User: The target is a DUF4176 domain-containing protein from Collinsella, possibly just one domain of it.

Target sequence: MIAKEDWLPVGSVVMVEGALRPLMVAGVMALDGKTNRYWDYVGVPYPEGRAGSDEGYFFDKGMVERLCQLGYLDDRGYAFQVFLEANTPAFERMRGEGRDADEGE

Starting nanobody, numbered sequentially: QVQLVESVGGLVQPGDSLRLSCAASGPGFDFYTIAWFRQVPGKEREFVSHIKSDGTTKYADSVEGRFTISRDSAKRTVYLQMNTLAPEDTAAYYCAASFVLFGDDTSPSYYSSWGQGTLVTVSS

Here is the predicted structure of the unmutated complex.
């Protein structure tokens, strides 16, 4: 059972707010180099995917409306999930520092 | 959280070699991308090299062919072998680690953890 705050494994297919088509999770804890902003996920269009491009659709856990398919998990996949959970506080600190600057308070 | 400690750098002559090490503490060592950056005072940190979780390596053009990055998972340590050193290699060298999996992995913003830095001086 996957809670909304849990990290989706790479290969999961989701419907994201405002999207007309599903996205396949291609990366987690992603940095958009164009804006230097951190996102929970980067996805590619399902079913076409993308070839040879760094362009992706960045989105956060809160933007996920529906889980269409959970990605593949074996023992190494579960070890990676533990790793992501352990690094979540550091990740949130990094994006919170940028978010704090944007909010200007 | 991963903590990174660089080896002591050094003062060397042009043409010499030096090996830096970066010891990482914490679980999941093999999932991190580990990189070396360097910085001359008054300038931005410059990408030197990285090694990804799958063993893939990348080098800045200025060091390719002279520097070699490697990883020893048993010792949780990454090495930077610096050969044929020149005065322009003089800098503070920083080890950095990232759990980030997507983005510009030659940018300092990609890296979540940093060592304190170690000075390498190449004098004539």
């Amino acid at each position: 059972m996957i809670a909304k705050e849990d990290w989706l494994p790479v290969g999961s297919v989701v419907m994201v707010e405002g999207a007309l088509r599903p996205l396949m999770v291609a990366g987690v804890m992603a940095l958009d180099g164009k804006t230097n902003r951190y996102w929970d996920y980067v996805g590619v269009p399902y079913p076409e995917g993308r070839a040879g491009s760094d362009e992706g659709y960045f989105f956060d856990k809160g933007m996920v409306e529906r889980l269409c398919q959970l990605g593949y998990l074996d023992d190494r996949g579960y070890a990676f999930q533990v790793f992501l959970e352990a690094n979540t506080p550091a990740f949130e600190r990094m994006r919170g520092e940028g978010r704090d600057a944007d909010e200007g308070e | 959280q991963v903590q990174l400690v660089e080896s002591v750098g050094g003062l060397v002559q042009p043409g010499d070699s030096l090996r830096l090490s970066c010891a990482a503490s914490g679980p999941g060592f093999d999932f991190y991308t580990i990189a070396w950056f360097r910085q001359v005072p008054g300038k931005e940190r410059e990408f030197v090299s990285h090694i990804k979780s799958d063993g893939t390596t990348k080098y800045a053009d200025s060091v390719e062919g002279r520097f070699t990055i490697s990883r020893d998972s048993a010792k949780r340590t990454v090495y930077l072998q610096m050969n044929t050193l020149a005065p322009e290699d003089t800098a503070a060298y920083y080890c950095a680690a990232s759990f980030v999996l997507f983005g510009d992995d030659t940018s300092p913003s990609y890296y979540s953890s940093w060592g304190q830095g170690t000075l390498v001086t190449v004098s004539s």

Model: All structures and effects here come from computation, not from experiment.

User: Would Y32L+F99W+F102N hurt how this binder sticks to the target?

Model: Yes, it's predicted to hurt badly. In the parent, our best design so far, Tyr32 hydrogen-bonds to target Asn87, Phe99 nestles among target Met29, Phe83, Asn87, Ala90, Phe91 and Met94, and Phe102 touches target Ala30 and Val42. The variant has no reliable pose, and no single edit can be blamed.

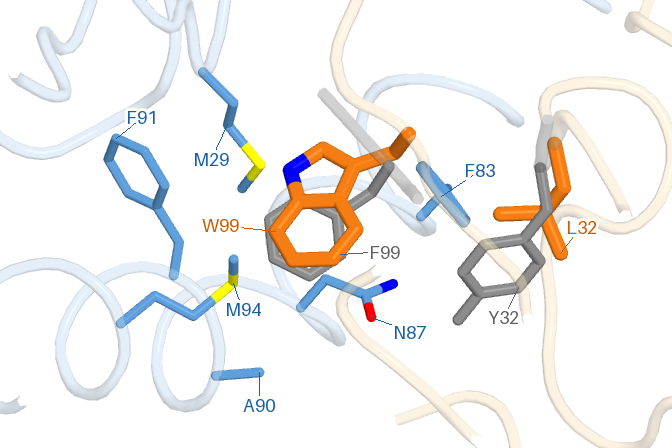
F99W and Y32L near target Phe83, Asn87 and Phe91, with old side chains gray, new ones orange and target residues blue. Only one of the repeated predictions is pictured each time, with dashes for its possible hydrogen bonds; some don't hold up in repeat predictions, and the text doesn't count them.

User: Does F31I+S109E help or hurt?

Model: It hurts severely in the prediction. The parent's Phe31, in CDR1, lies against Arg76, Ala79, Phe80 and Phe83 on a target helix, while its Ser109 makes a backbone hydrogen bond to target Tyr38. The variant can't be placed with confidence, so what replaces those contacts is unknown.

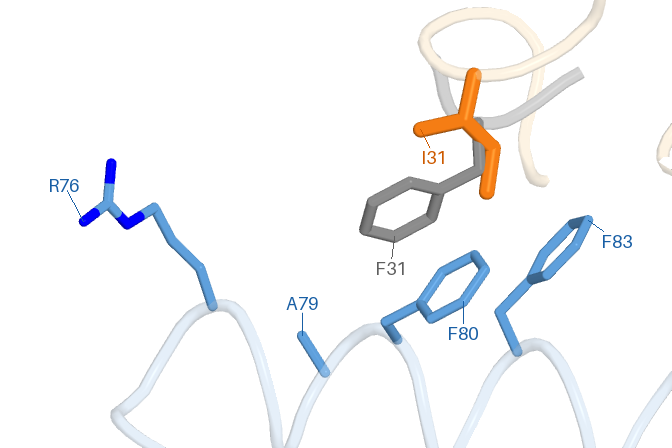
F31I beside target Arg76, Ala79, Phe80 and Phe83.

User: Would Y32N+S112T make the binder better?

Model: Probably not; it looks far worse, with no dependable pose. The parent's Tyr32 rests on target Phe83, and its Ser112 on target Met94. Asparagine can form hydrogen bonds but lacks tyrosine's ring and reach, which may matter here.

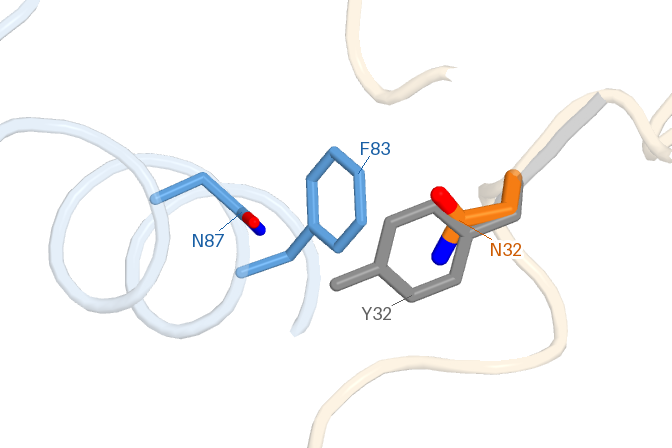
Y32N beside target Phe83 and Asn87.

User: After Y32M+F99Y+F102S, does the binder attach better than before?

Model: No, it's expected to attach far less well, and its position is uncertain. The binder loses its rings at 32 and 102, while Tyr99 brings a hydroxyl to a largely greasy site around target Met29 and Phe91. Any of these could be costly.

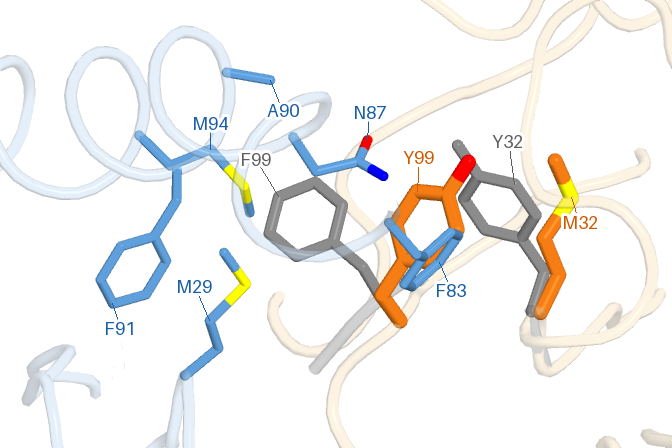
F99Y and Y32M laid onto the parent's pose, near target Met29, Phe83, Asn87 and Phe91.

User: Would G28K+F102S hurt binding?

Model: Yes, it's predicted to hurt. Binder Gly28 only grazes target Phe83, whereas Lys28 lies against both it and Val82. Binder Ser102 keeps the backbone hydrogen bond to target Leu31 but loses the ring's contacts with Ala30 and Val42. That lost packing may outweigh what the lysine adds.

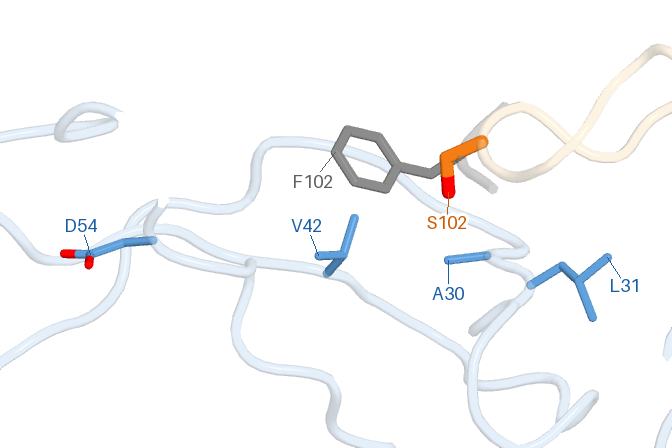
F102S near target Ala30, Leu31, Val42 and Asp54.

User: Does L101K+F102W help or hurt?

Model: Neither, by the prediction, so the parent stays. Like the leucine, binder Lys101 touches target Val28 and Phe80, presumably through its hydrocarbon stem, and keeps the backbone bond to Met29. Binder Trp102 adds target Ala26 and Phe58, but binder Val100 leaves target Tyr38. The gains and losses may cancel.

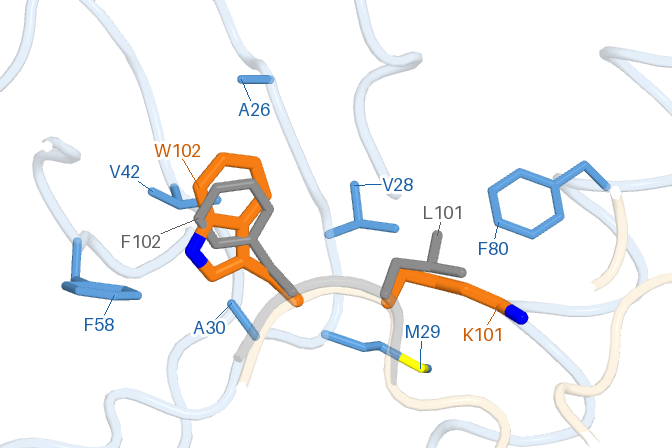
F102W and L101K among target Ala26, Val28, Ala30, Val42, Phe58 and Phe80.

User: Would F31I alone make the binder better?

Model: Probably not; it looks far worse, with no trustworthy pose. This edit is therefore damaging even without S109E. Isoleucine is hydrophobic too, so the helix patch around target Phe80 and Phe83 seems to need the broad, flat shape of binder Phe31.

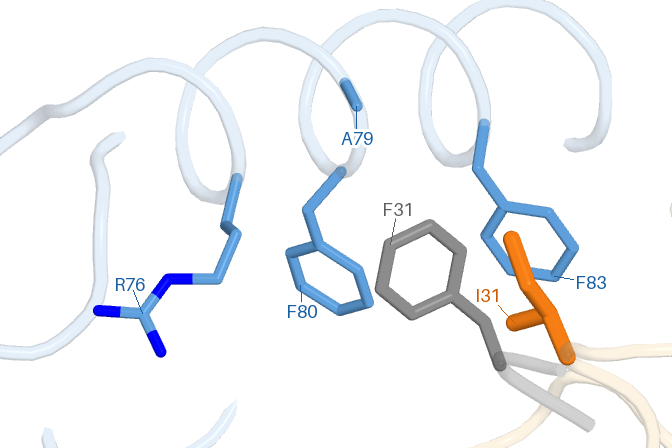
F31I against target Arg76, Ala79, Phe80 and Phe83.

User: After G103D, does the binder attach better?

Model: Yes, it's predicted to attach better, and this becomes the parent. Binder Gly103 only brushes target Leu31, and Asp103 has no lasting contact, but CDR3 rearranges. Binder Leu101 gains target Gly27 and Ala30. Binder Phe102 leaves target Val42 and trades its backbone bond to Leu31 for packing against it, while binder Ser109 loses its bond to target Tyr38. The benefit seems indirect, perhaps because replacing a flexible glycine favors another loop shape.

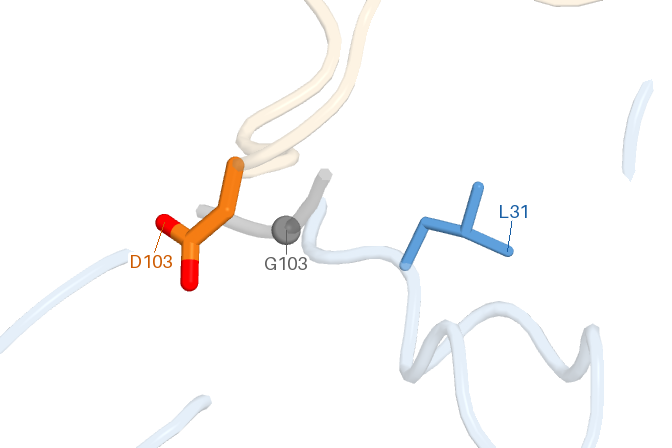
G103D near target Leu31.

User: Would V100I+L101F+Y110K hurt binding?

Model: No, it should help, actually, and all three edits carry forward. Binder Ile100 keeps target Tyr38 and Met94 and also reaches Phe91. Binder Phe101 adds target Val42 to Gly27 and Ala30, preserving the parent's backbone bonds to Met29 and Leu31. Binder Lys110, like the tyrosine, touches target Leu31 and hydrogen-bonds to Asn36. Fuller hydrophobic packing at 100 and 101 is a plausible cause, though neither edit is isolated.

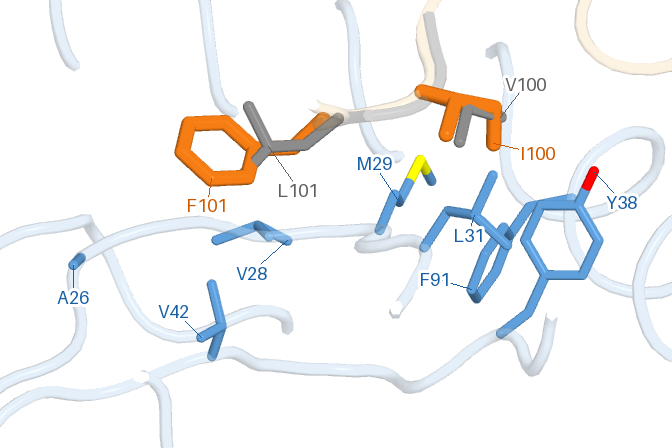
L101F and V100I among target Met29, Leu31, Tyr38, Val42 and Phe91.

User: Does F101L+Y111K+S112D help or hurt?

Model: It's predicted to hurt a lot. Binder Leu101 touches only target Phe80, without the ring's strand contacts or backbone bonds. Binder Asp112 and Ile100 both lose target Met94, the aspartate merely skimming Asn87 and Ala90, and binder position 111 has no stable contact either way. Leucine serves at 101 in earlier parents, so the accompanying edits may contribute.

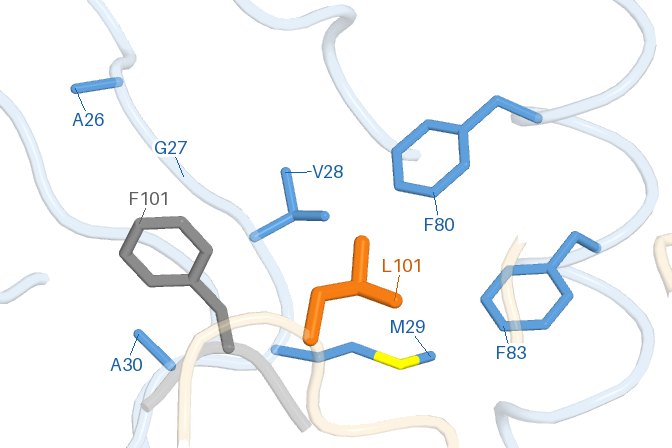
F101L near target Gly27, Met29, Ala30 and Phe80.

User: Would F31L+F101W+Y111F make the binder better?

Model: Probably not; it looks much worse. Binder Leu31 keeps target Phe80 and Phe83 but loses Arg76 and Ala79. Binder Trp101 shifts to target Val28, Met29, Phe80 and Phe83 without the backbone bonds, perhaps too bulky for the old site. Binder Ile100 loses target Phe91, and binder Lys110 leaves target Leu31 while gaining a hydrogen bond to Tyr38. The binder's Phe111 makes no lasting contact.

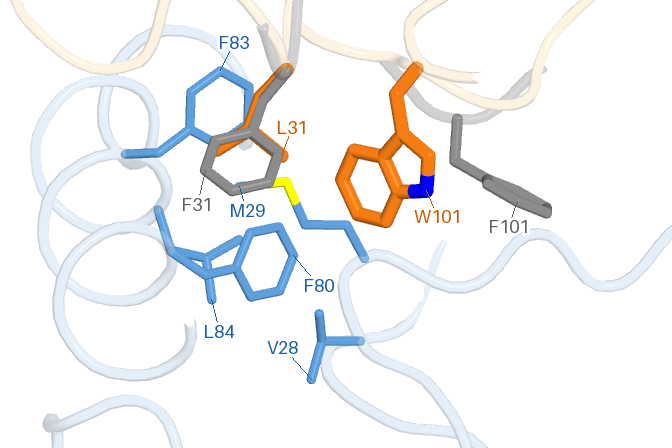
F101W and F31L near target Val28, Met29, Phe80 and Phe83, with the old binder laid onto the new pose.

User: After F31Y+F101I+F102L, does the binder attach better?

Model: No, it's modelled as attaching far less well. Binder Tyr31 loses target Arg76 and Ala79 despite keeping a ring, and binder Ile101 has no stable hold on the target. Binder Leu102 touches target Leu31, where this parent's Phe102 has no consistent contact, but that apparently can't compensate.

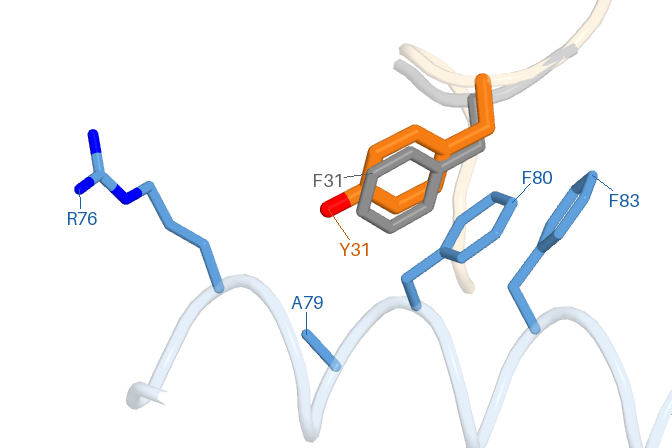
F31Y beside target Arg76, Ala79, Phe80 and Phe83.

User: Would F99L hurt binding?

Model: Yes, the predicted loss is large. Binder Leu99 still meets target Phe83, Asn87 and Ala90, but not Met29, Phe91 or Met94. Binder Phe101 also slips toward target Phe80, losing Gly27, Ala30 and the backbone bond to Met29. As this is a lone edit, it suggests the ring at 99 both fills its pocket and holds the neighboring loop against the target's strand.

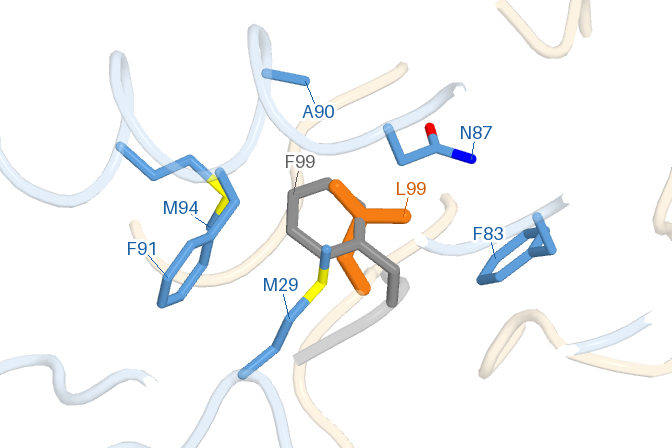
F99L among target Met29, Phe83, Asn87, Ala90, Phe91 and Met94.

User: Does D105N+K110Y help or hurt?

Model: It helps in the prediction, giving a new parent. Binder Asp105 hardly reaches target Leu31, and Asn105 makes no regular contact. The restored binder Tyr110 stays on target Leu31 without the lysine's hydrogen bond to Asn36, and binder Phe102 gains target Gly33. These small shifts don't clearly explain the improvement.

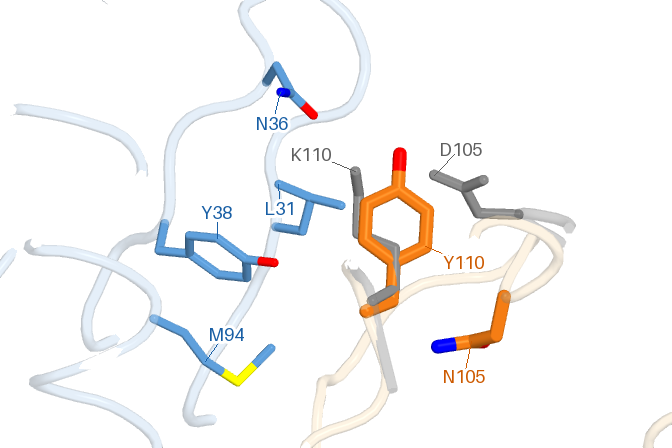
K110Y and D105N near target Leu31, Asn36 and Tyr38.

User: Would I100W+F101Y make the binder better?

Model: Probably not; it looks far worse. Binder Trp100 adds target Met29, but binder Tyr101 exchanges its packing and backbone pairing for a hydrogen bond to the backbone of target Val28. Binder Phe102 loses target Gly33, and binder Tyr110 loses target Leu31. The extra bulk or the hydroxyl may push CDR3 out of place.

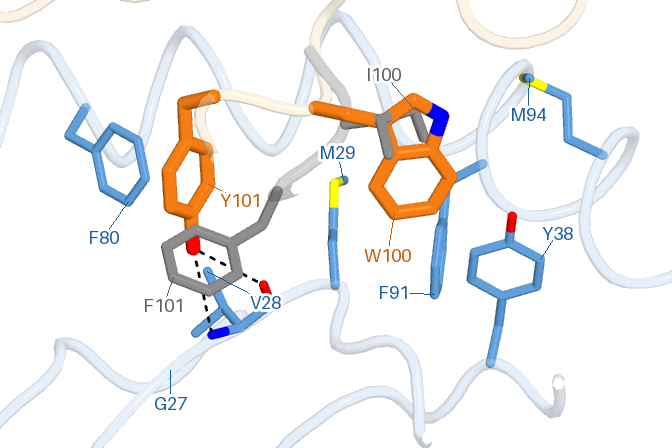
F101Y and I100W near target Val28, Met29, Tyr38 and Phe91, with the old binder laid onto the new pose.

User: After Y32R+F99Y+Y110L, does the binder attach better?

Model: No, predicted attachment is far poorer, and no convincing pose emerges. The edits alter the binder's aromatic contacts with target Phe83 and Asn87, the pocket by Phe91, and Leu31 all at once, so their effects can't be separated.

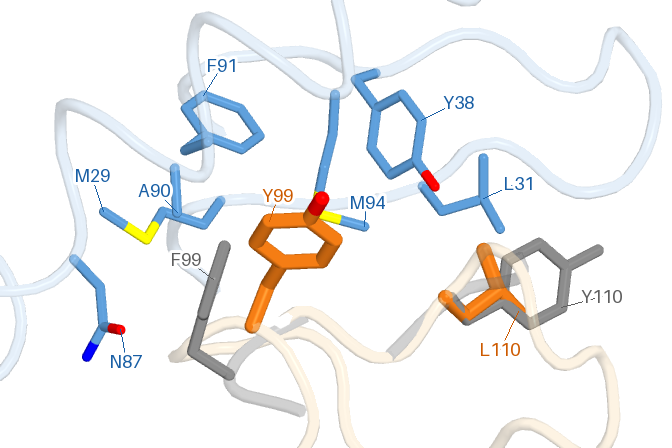
F99Y and Y110L laid onto the parent's pose, near target Met29, Leu31, Tyr38 and Phe91.

User: Would F31S+F99I+F101Y hurt binding?

Model: Yes, it's expected to hurt greatly, leaving the binder's placement uncertain. The parent's Phe31 covers the target's helix, Phe99 fills the pocket and Phe101 lies along the strand. Removing the first two rings fits the earlier losses with F31I and F99L.

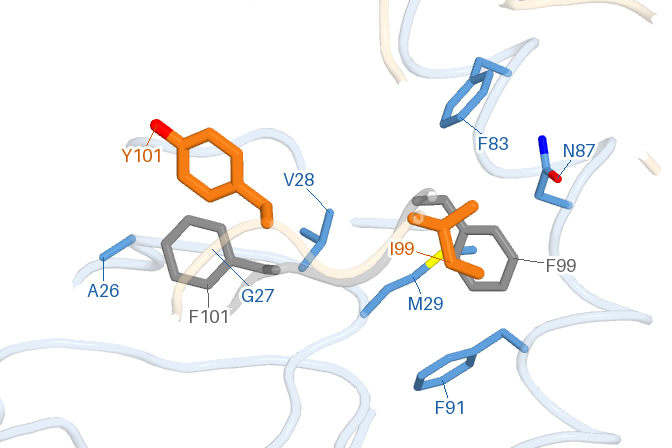
F99I and F101Y near target Gly27, Met29, Phe83 and Phe91.

User: Does P27V+Y32I help or hurt?

Model: It hurts, according to the prediction. Binder position 27 only grazes target Phe83 with either residue. Binder Ile32 keeps target Phe83 but loses both the packing and the hydrogen bond at Asn87. That seems the likelier cause, though replacing proline could also loosen CDR1.

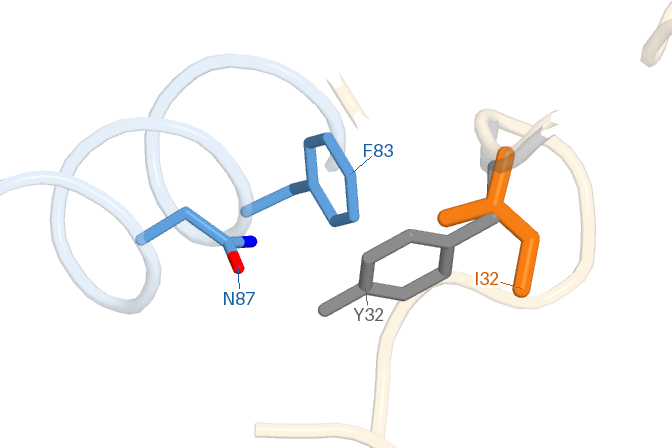
Y32I beside target Phe83 and Asn87.

User: Would F99Y+F102V+Y110R make the binder better?

Model: Probably not; it looks worse. Binder Tyr99 keeps target Met29 and Phe83 and gains Phe80, but leaves Asn87, Ala90, Phe91 and Met94, perhaps because its hydroxyl suits that pocket poorly. Binder Val102 and Arg110 both stay on target Leu31, though the valine loses Gly33.

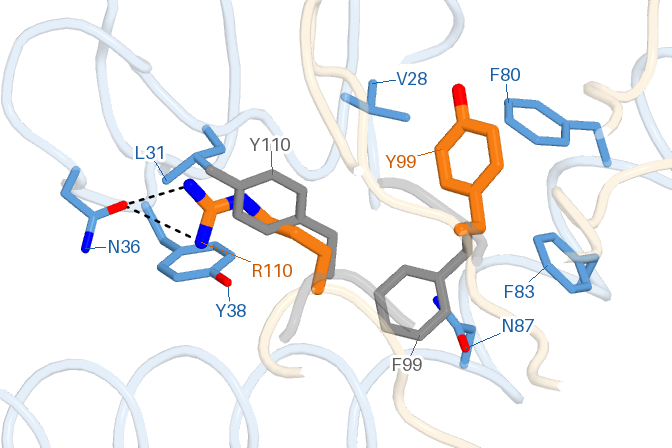
F99Y and Y110R near target Leu31, Tyr38, Phe80 and Phe83.

User: Which design is best overall?

Model: The parent from round 14, which carries V100I+L101F+G103D+D105N, with position 110 back to tyrosine. It has a confidently modelled interface and is predicted to bind far better than the start.

Final sequence: QVQLVESVGGLVQPGDSLRLSCAASGPGFDFYTIAWFRQVPGKEREFVSHIKSDGTTKYADSVEGRFTISRDSAKRTVYLQMNTLAPEDTAAYYCAASFIFFDDNTSPSYYSSWGQGTLVTVSS

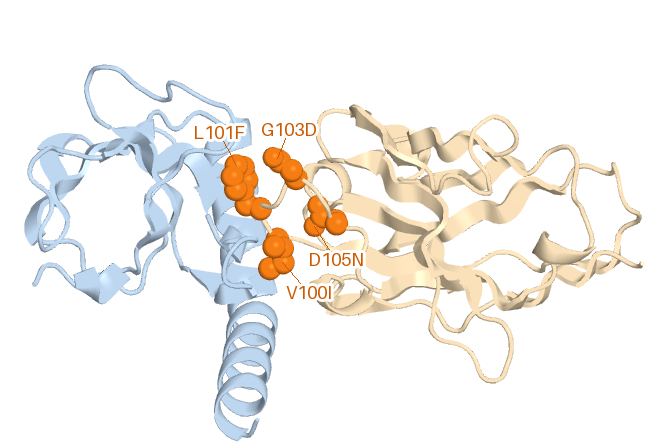
The whole final complex, with the target pale blue, the binder pale orange and side chains that differ from the start as orange spheres.

User: What does this target want from a binder?

Model: The predictions favor aromatic, hydrophobic coverage of its helices and the adjacent strand. Binder Phe31, against target Phe80 and Phe83, and binder Phe99, between target Met29, Phe83 and Phe91, have the clearest support, since a lone aliphatic replacement of either is very costly. Binder Tyr32 supplies both a ring for target Phe83 and a hydrogen bond to Asn87.

In CDR3, they favor isoleucine at 100, reaching target Tyr38, Phe91 and Met94, and phenylalanine at 101, with its backbone paired to target Met29 and Leu31. Binder positions 102 and 110 sit by target Leu31 and appear more tolerant, though the best design has rings at both. Binder Asp103 seems to help through loop shape.

They argue against replacing the rings at 31, 32 and 99, even with other aromatics, and against tyrosine or tryptophan at 101, although much of that evidence comes from combined edits. Above all, avoid gaining a contact at the price of pulling CDR3 off the target's strand.